The target is a peptidase C39-like domain-containing protein from Bacillales, possibly a single domain of it. The site is mostly helical, with a cluster of arginines and lysines alongside a patch of methionine and leucine. The binder is an antibody Fv.

Target sequence: MGLIESFRGKSQYDPDIDPAQQNSACGPVTAYTMIGHLLGACPMSVSDLYRSFGGTPLGLSVRKFIKGASRLLGNGWTVRRCSLDELKEEVIAGRPVAAKFDKWFSFRWFGNYTFAYHWVPVVGFSEENGDTILIVHDNGGRGRPSRIRRVSHSRNRPILTFVRMTPAH

Starting design: VH: QVQLVQSGAEVKKPGASVKVSCKASGYEFEYQDMHWVRQAPGQGLEWMGWIFPFIGRTNYAQKVQGRVTMTADTSTSTAYMDLRSLRSDDTAVYYCARENNDPDYLVWGQGTTVTVSS VL: DIVMTQTPLSLSVTPGQPASISCKSSQSLLVEDDVNDLYWYLQKPGQPPQLLIYEGSNRASGVPDRFSGSGSGTDFTLKISRVEAEDVGIYYCMQNKQLPYTFGQGTKVEIK

Co-folded model of the target and the binder:
Amino acid sequence: MGLIESFRGKSQYDPDIDPAQQNSACGPVTAYTMIGHLLGACPMSVSDLYRSFGGTPLGLSVRKFIKGASRLLGNGWTVRRCSLDELKEEVIAGRPVAAKFDKWFSFRWFGNYTFAYHWVPVVGFSEENGDTILIVHDNGGRGRPSRIRRVSHSRNRPILTFVRMTPAH
Amino acid sequence: QVQLVQSGAEVKKPGASVKVSCKASGYEFEYQDMHWVRQAPGQGLEWMGWIFPFIGRTNYAQKVQGRVTMTADTSTSTAYMDLRSLRSDDTAVYYCARENNDPDYLVWGQGTTVTVSS
Amino acid sequence: DIVMTQTPLSLSVTPGQPASISCKSSQSLLVEDDVNDLYWYLQKPGQPPQLLIYEGSNRASGVPDRFSGSGSGTDFTLKISRVEAEDVGIYYCMQNKQLPYTFGQGTKVEIK
């Protein structure tokens, strides 16, 4: 069990985000909220992150997310893919973990997944009936702010990738 | 079309400094990394460092750490590389190179020859 | 640091004959989904380097199809099926998987 209670979510449809980017800004918003939590403030807006990370209407690849976040955080941080166990360690340490759901580019099209394609910050977890339940801050909706959601790891495992942002040394 | 136009050739004495400029056009300068790479006469390419212009974050190669400063002026779309305490083995052609985002290849300026001799 | 090793360092080729250049990295350059952070540049005499091959095997725009890249992980090859006079120069492999970005020593290709 772990939960980061102080985490501030953000909707990808918030009015400060370029309207042309909003429908594909889930990766940049996820980075914005995580870096904001880790540093106290993100030094770039979501729209600037979208441009800097190379976001497209088709979304943002894990490689681009890692490269962009590493550039922004600098040498004092390590940004890389991580396991579920490493995710739990990060959350217990008070650090969120990015989760990408990608049914399309993982080629795992035939499953009952919570999201087909999405980036969200994981801010907590619990263990229930042999499954890990990820506690995420969703990226909102039109007219709806970001809210806490509960997502089964086992249901989504085939399409999930986790990325941690961890102090170096 | 991306273009990187560098300042002209320089002749310096040991112990001096050189500041090479790189004027960029054809892309969003502030959002793309700018690298500096040098090539000593008859030698291969050696990476010197990079700058991310939006926030001014830099990363320098160990060999030049402490002697180099890379800066960017987003209002003029110009990157600068300042190399201090020059030695004869700093004689090289210095290239600025913009890193494309996806795929991550380099687009190079024409090069600036810096000659360090007494 | 990832060490990039090119062989041979020099090639003399009869026009119309093939050429092959090897590049080996000290660490795997494979990052995801068959993407390798390996790039080939040609530096023609008196010119800056120009991109030939990106991500191991993809030709850059405007590069003739006589150039091909292959390999994955630590072993990469650039092939020129028929060398022409305009192909003279120094060929470099480069990795951008991690900082510092590093280059092979270069392979000088000449026409004999």
């Amino acid at each position: 069990m772990g939960l980061i209670e102080s985490f501030r979510g953000k909707s990808q449809y918030d009015p400060d985000i370029d309207p042309a980017q909003q429908n594909s800004a889930c990766g940049p918003v996820t980075a914005y909220t995580m870096i904001g939590h880790l540093l106290g403030a993100c030094p770039m807006s979501v729209s600037d992150l979208y441009r800097s990370f190379g976001g497209t209407p088709l979304g943002l690849s894990v490689r681009k997310f890692i490269k962009g976040a590493s550039r922004l955080l600098g040498n004092g941080w390590t940004v890389r893919r991580c396991s579920l166990d490493e995710l739990k360690e990060e959350v217990i340490a008070g650090r969120p973990v990015a989760a990408k759901f990608d049914k399309w580019f993982s080629f795992r099209w035939f499953g009952n997944y919570t999201f087909a394609y999405h980036w969200v910050p994981v801010v907590g977890f619990s263990e229930e009936n042999g499954d890990t339940i990820l506690i995420v801050h969703d990226n909102g909706g039109r007219g709806r702010p970001s809210r806490i959601r509960r997502v089964s790891h086992s249901r989504n495992r085939p399409i999930l990738t986790f990325v941690r942002m961890t102090p170096a040394h | 079309q991306v273009q990187l136009v560098q300042s002209g050739a320089e002749v310096k004495k040991p112990g001096a400094s050189v500041k090479v400029s790189c004027k960029a056009s054809g892309y969003e300068f502030e959002y793309q990394d700018m690298h500096w790479v040098r090539q000593a006469p008859g030698q291969g390419l050696e990476w010197m460092g990079w700058i991310f212009p939006f926030i001014g974050r830099t990363n320098y190669a160990q060999k030049v750490q402490g002697r180099v400063t890379m800066t960017a002026d987003t209002s003029t779309s110009t990157a600068y590389m300042d190399l201090r305490s020059l030695r004869s083995d700093d004689t090289a052609v210095y290239y600025c190179a913009r890193e494309n985002n996806d795929p991550d290849y380099l687009v190079w300026g024409q090069g600036t020859t810096v000659t360090v001799s007494s | 640091d990832i060490v990039m090793t090119q062989t041979p360092l020099s090639l003399s080729v009869t026009p119309g004959q093939p050429a092959s250049i090897s590049c080996k990295s000290s660490q795997s350059l494979l990052v995801e989904d068959d993407v390798n952070d390996l790039y080939w540049y040609l530096q023609k005499p008196g010119q800056p380097p120009q991109l030939l091959i990106y991500e191991g095997s993809n030709r850059a725009s405007g590069v003739p199809d006589r150039f091909s890249g292959s390999g994955s992980g630590t072993d990469f090859t650039l092939k020129i099926s028929r060398v022409e006079a305009e192909d003279v120069g120094i060929y470099y492999c480069m990795q951008n998987k991690q900082l510092p970005y590093t280059f092979g020593q270069g392979t000088k290709v000449e026409i004999k």

All structures and binding changes here come from computed predictions, not from measurement. Numbering is sequential along each chain and follows no antibody scheme. Binder residues are marked heavy or light, and the rest belong to the target.

In the starting model, the aromatic side chains of heavy Tyr31, Trp50, Phe52 and Phe54 cover a surface that includes target Met44, Asp48 and Arg71. Acidic residues from CDR-H3 and the light chain pair with target Arg63, Lys64, Lys67 and Arg81. Each design is compared with the baseline, the best design so far.

## Design 1: heavy Asp33→Thr

The heavy Asp33→Thr variant, modelled in complex with the target, is seemingly a stronger binder. In CDR-H1, the aspartate lies against target Arg71 and forms a salt bridge with it, whereas the neutral threonine only grazes it.

Nearby, heavy Ile55 now meets target Pro43, and heavy Arg57 settles against target Leu72 and Leu73 while giving up its hydrogen bond to the Arg71 backbone. The salt bridge from heavy Glu99 to target Lys67 also goes. Closer CDR-H2 packing may outweigh the lost polar contacts. This design becomes the baseline.

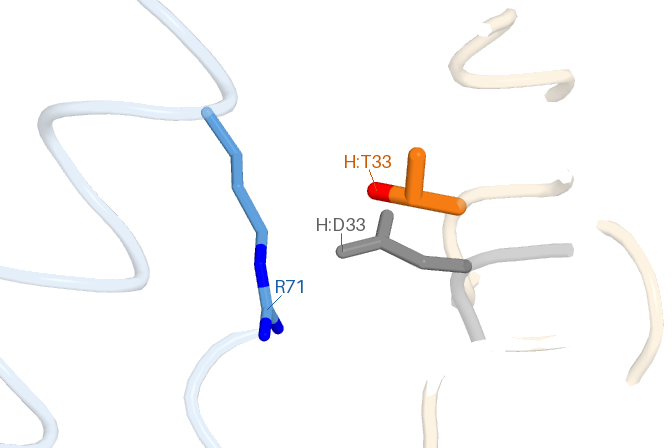
Heavy Asp33→Thr beside target Arg71, with the old side chain in gray, the new one in orange and the target in blue. Here and below, any dashes link polar atoms that lie close in one sampled model; the text goes by what most predictions agree on, which may be fewer bonds.

## Design 2: light Glu32→Val

Following light Glu32→Val, predicted affinity decreases relative to the baseline. The CDR-L1 glutamate rests against target Arg63 and Arg81, with a hydrogen bond to the backbone of the first and a salt bridge to the second. Valine touches target Val62 and Arg81 but can make neither polar interaction, and its nonpolar contact seems a poor exchange. The glutamate stays.

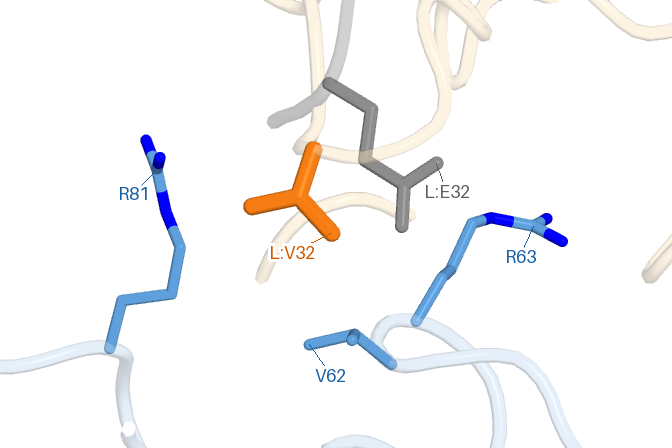
Light Glu32→Val with target Val62, Arg63 and Arg81.

## Design 3: heavy Phe54→Leu

With heavy Phe54→Leu in place, predicted binding falls sharply. The CDR-H2 phenylalanine lies against target Met44 and Asp48. The variant cannot be placed reliably on the target, so there are no new contacts to read. Leucine is also hydrophobic, which suggests that the size or flat face of the ring matters, as it often does beside methionine. The substitution is dropped.

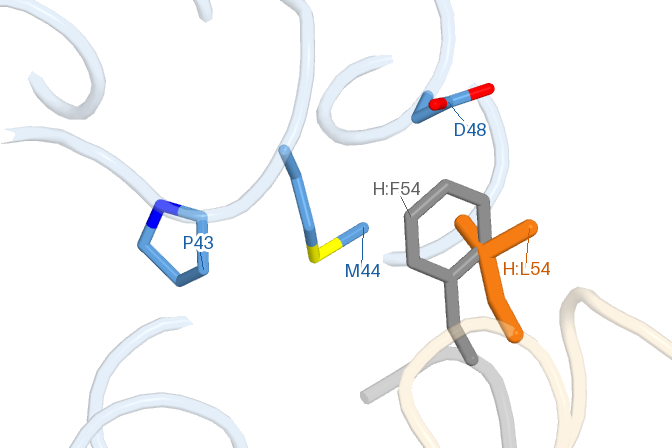
Heavy Phe54→Leu with target Pro43, Met44 and Asp48.

## Design 4: heavy Asp104→Glu

The heavy Asp104→Glu mutant is predicted to be roughly affinity-neutral. At this CDR-H3 position, either acid forms salt bridges with target Arg63 and Lys67 and sits against the lysine. These long, flexible partners can probably accommodate the extra methylene. The baseline keeps aspartate.

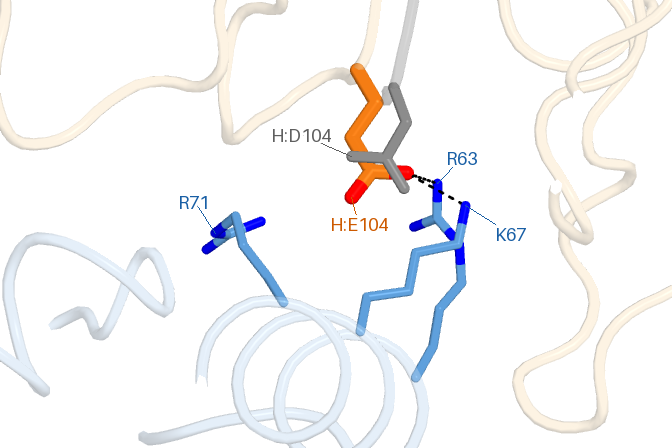
Heavy Asp104→Glu with target Arg63, Lys67 and Arg71.

## Design 5: light Asn96→Asp

Following light Asn96→Asp, the modelled complex shows impaired binding. The CDR-L3 residue trades a backbone hydrogen bond to target Lys67 for a salt bridge with it. Light Val31 gains a backbone hydrogen bond to target Arg81 and light Glu55 closes on target Arg63, but heavy Asp104 loses its packing against Lys67.

The contacts do not clearly explain the decline. One possibility is that target Lys67, already paired with heavy Asp104, offers too little to repay stripping water from another carboxylate. Asparagine is retained.

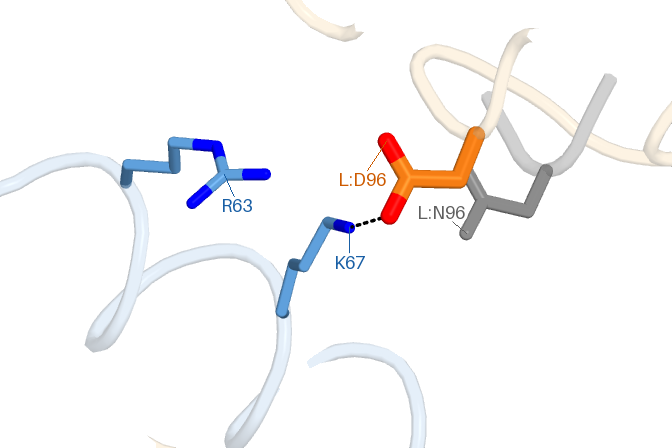
Light Asn96→Asp with target Arg63 and Lys67.

## Design 6: light Glu55→Asp

Modelled on the target, the light Glu55→Asp variant seems little different as a binder. The shorter acid still reaches from CDR-L2 to form a salt bridge with target Arg63. Heavy Asp104 loses its own bridge to that arginine and its packing against target Lys67, which suggests some redundancy among the acids here. The baseline is unchanged.

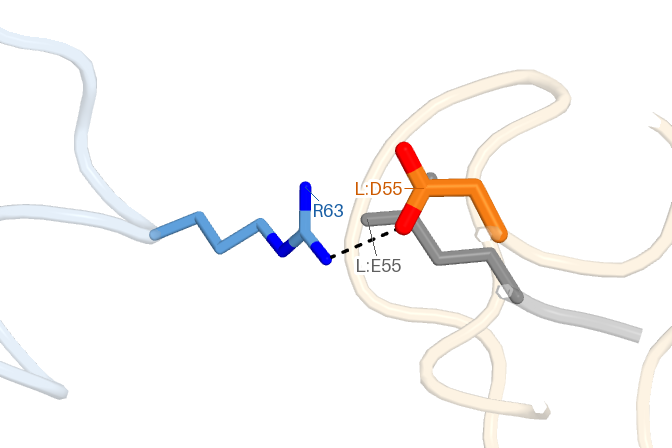
Light Glu55→Asp with target Arg63.

## Design 7: heavy Arg57→Leu

After heavy Arg57→Leu, computed affinity drops far below that of the baseline. The CDR-H2 arginine donates a hydrogen bond to the backbone of target Leu72 and lies along Leu72 and Leu73. The variant yields no dependable bound structure. Leucine lacks both the reach and the donor groups of arginine, which may account for the loss, and it is not kept.

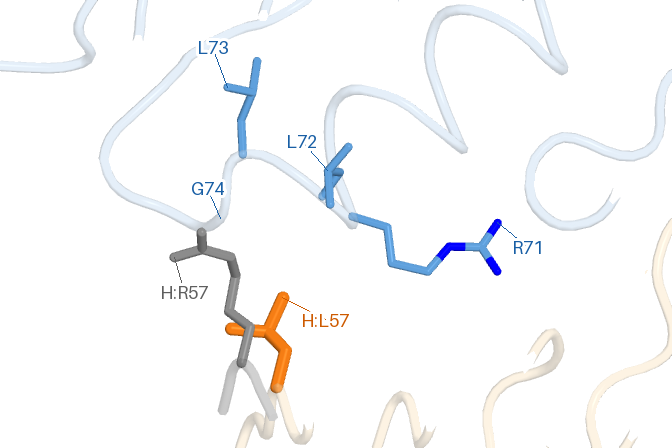
Heavy Arg57→Leu with target Arg71, Leu72, Leu73 and Gly74.

## Design 8: heavy Asn101→Val

With heavy Asn101→Val in place, predicted binding stays about level. The CDR-H3 asparagine hydrogen-bonds to the backbone of target Ser52 and Phe53, while valine only brushes those residues and Gly54. The bonds appear dispensable in this variant, perhaps because they gain little over bonds to water. Valine is not carried forward.

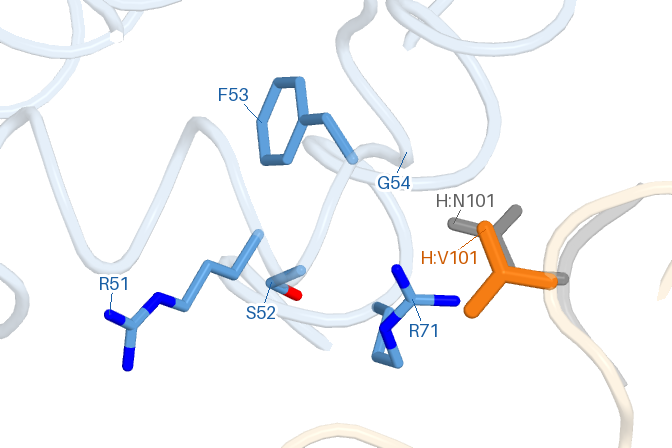
Heavy Asn101→Val with target Arg51, Ser52, Phe53, Gly54 and Arg71.

## Design 9: heavy Asn59→Tyr

The heavy Asn59→Tyr mutant is computed to be essentially neutral for affinity. The CDR-H2 asparagine scarcely reaches target Asn75, and the larger tyrosine makes fuller contact. Covering this polar loop residue apparently adds little, so the baseline stands.

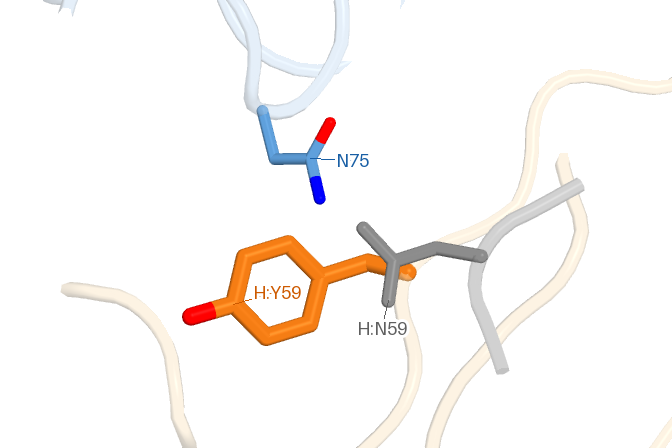
Heavy Asn59→Tyr with target Asn75.

## Design 10: heavy Tyr31→Glu

Following heavy Tyr31→Glu, the complex shows weaker predicted binding. The CDR-H1 tyrosine spreads over target Met44, Asp48, Arg51 and Ser52 and hydrogen-bonds to Asp48. Glutamate keeps contact with target Arg51, adding a salt bridge there and a backbone hydrogen bond to Ser52, but it puts a negative charge close to Asp48.

Elsewhere, heavy Asn101 bonds to the backbone of target Arg51, heavy Asp104 pairs with target Lys64, and light Val31 presses on target Arg63. Charge repulsion and the missing ring probably outweigh these gains. Tyrosine stays.

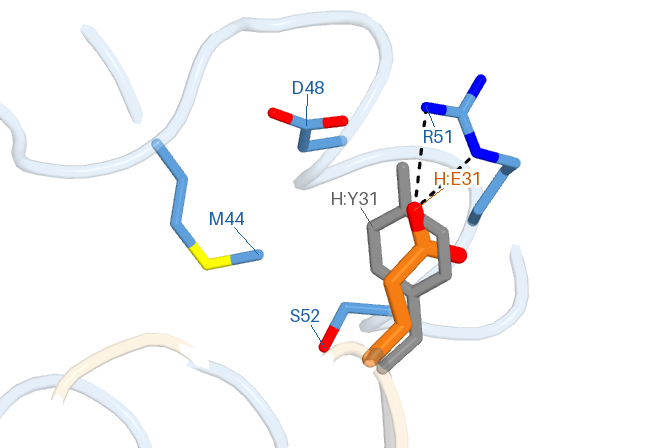
Heavy Tyr31→Glu with target Met44, Asp48, Arg51 and Ser52.

## Design 11: heavy Arg57→Glu

The heavy Arg57→Glu variant, as modelled, appears to be a much weaker binder. Glutamate touches target Gly74 but loses the hydrogen bond to Leu72 and the contact with both leucines. In CDR-H3, heavy Asp104 replaces heavy Asp102 as the partner of target Lys64 and no longer lies against Lys67.

Neither glutamate nor the earlier leucine has a side chain that can donate a hydrogen bond to a backbone carbonyl, and both are shorter than arginine. That shared deficit may explain both results better than charge reversal alone. Arginine remains.

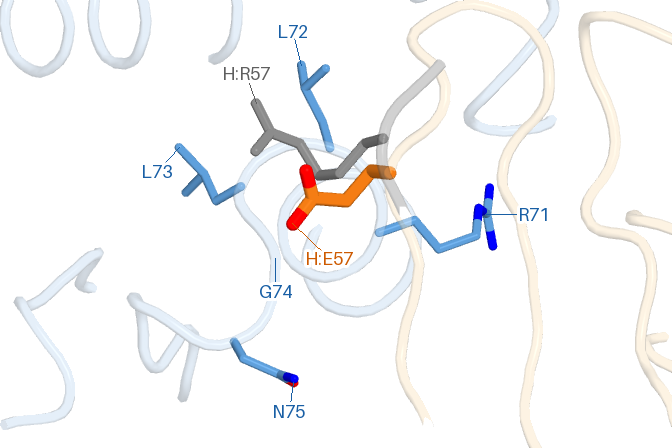
Heavy Arg57→Glu with the target stretch from Arg71 to Asn75.

## Design 12: heavy Asn101→Ser

Following heavy Asn101→Ser, expected affinity decreases against the baseline. Serine loses the hydrogen bonds to the backbone of target Ser52 and Phe53 and only skims Ser52, Gly54 and Lys64. Light Val31 gains a backbone hydrogen bond to target Arg81.

Valine gives up the same bonds without a clear penalty, so their loss alone cannot explain this result. Serine may fill the space or support the loop less well. It is not adopted.

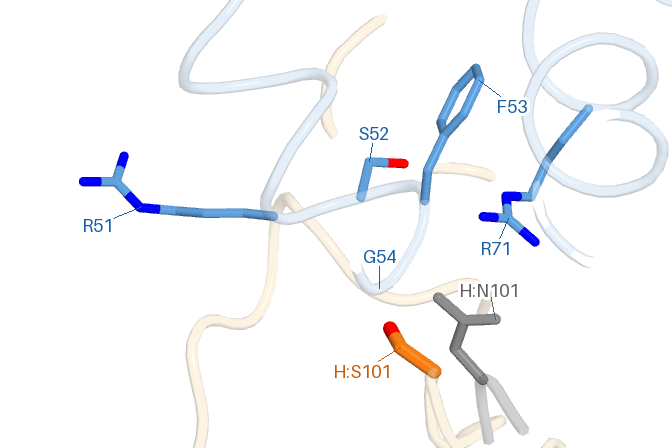
Heavy Asn101→Ser with target Arg51, Ser52, Phe53, Gly54 and Arg71.

## Design 13: heavy Phe54→Glu

With heavy Phe54→Glu in place, computed binding falls steeply. As with leucine, no trustworthy arrangement of the complex emerges. A carboxylate would be poorly suited to target Met44 and could repel Asp48, but the feature common to both variants is the absent aromatic ring, making that the likelier cause. Phenylalanine is retained.

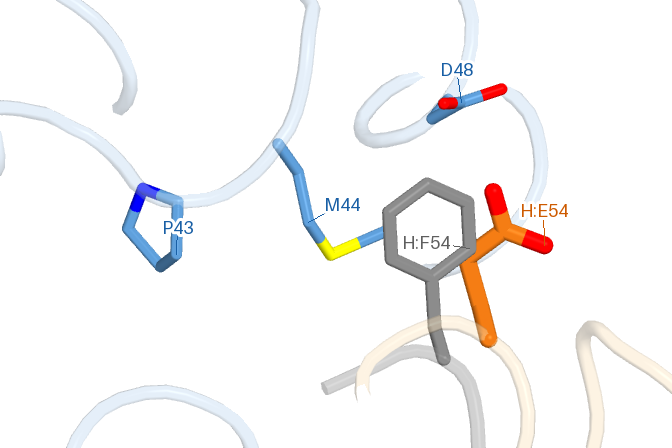
Heavy Phe54→Glu with target Pro43, Met44 and Asp48.

## Design 14: light Val35→Ile

For the light Val35→Ile mutant, the predicted effect on affinity is about neutral. Both branched side chains sit against target Arg63 from CDR-L1, and heavy Asp104 loses its packing against target Lys67. The added carbon finds no new partner, and the baseline keeps valine.

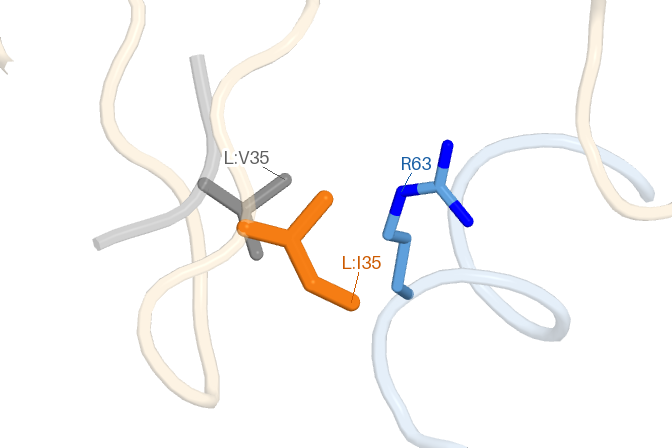
Light Val35→Ile with target Arg63.

## Design 15: light Val31→Asn

Following light Val31→Asn, the modelled complex shows greatly improved binding. The CDR-L1 valine makes only glancing contact with target Arg63 and Arg81, whereas asparagine fits against Arg63. Neighbouring light Glu32 gains a salt bridge to that arginine, heavy Glu99 recovers its bridge to target Lys67, and heavy Phe52 reaches target Ser52.

In exchange, heavy Ile55 leaves target Pro43, heavy Arg57 leaves target Leu73, and heavy Asp104 loses its bridge to target Arg63. A polar amide may suit this charged neighbourhood better, and the changes across both chains suggest that the Fv reseats itself. The substitution is kept.

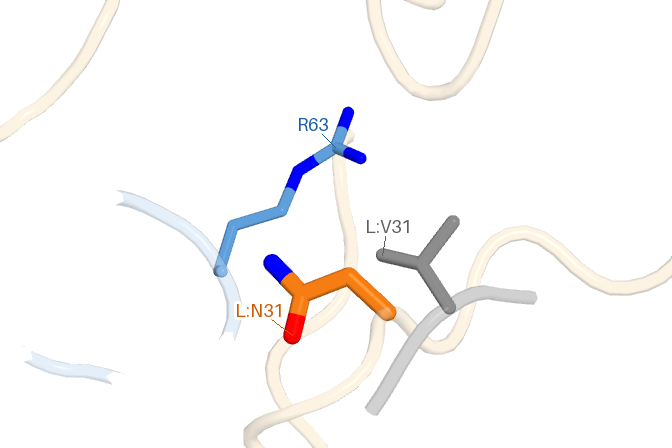
Light Val31→Asn with target Arg63.

## The resulting design

The best design overall combines heavy Asp33→Thr with light Val31→Asn. It is predicted to bind far better than the start, and its interface is modelled with confidence.

Final sequence: VH: QVQLVQSGAEVKKPGASVKVSCKASGYEFEYQTMHWVRQAPGQGLEWMGWIFPFIGRTNYAQKVQGRVTMTADTSTSTAYMDLRSLRSDDTAVYYCARENNDPDYLVWGQGTTVTVSS VL: DIVMTQTPLSLSVTPGQPASISCKSSQSLLNEDDVNDLYWYLQKPGQPPQLLIYEGSNRASGVPDRFSGSGSGTDFTLKISRVEAEDVGIYYCMQNKQLPYTFGQGTKVEIK

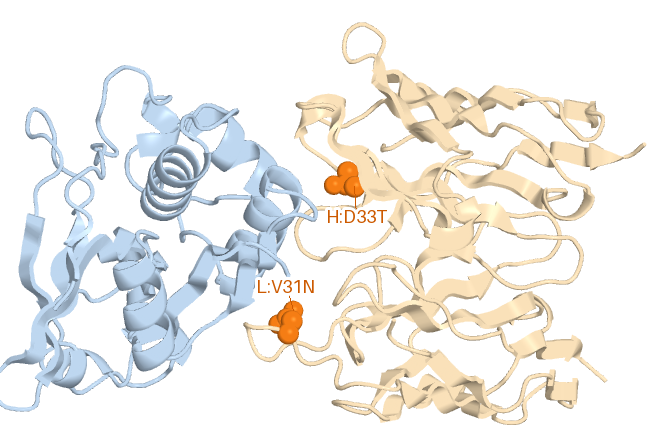
The whole final complex, with the target in pale blue, the binder in pale orange, and heavy Thr33 and light Asn31 as orange spheres.

## What this target wants

The predictions favor aromatic side chains over target Met44 and Asp48, supplied by heavy Phe54 and Tyr31. They also favor a long hydrogen-bond donor, heavy Arg57, at the backbone of target Leu72. Heavy Trp50 and Phe52 cover target Arg71, though neither is varied here, and threonine at heavy 33 is preferred to a salt-bridging aspartate.

Around target Arg63, Lys64, Lys67 and Arg81, the models favor a mixture of acids and neutral amides, notably light Glu32 with asparagine at light 31 and 96. Either acid serves at heavy 104 and light 55, while extra bulk at heavy 59 or light 35 brings no clear gain.

The predictions argue most strongly against leucine or glutamate at heavy 54 and 57. They also disfavor glutamate at heavy 31, serine at heavy 101, valine at light 32 and aspartate at light 96. Even on this basic site, a new salt bridge is no assurance of better predicted binding.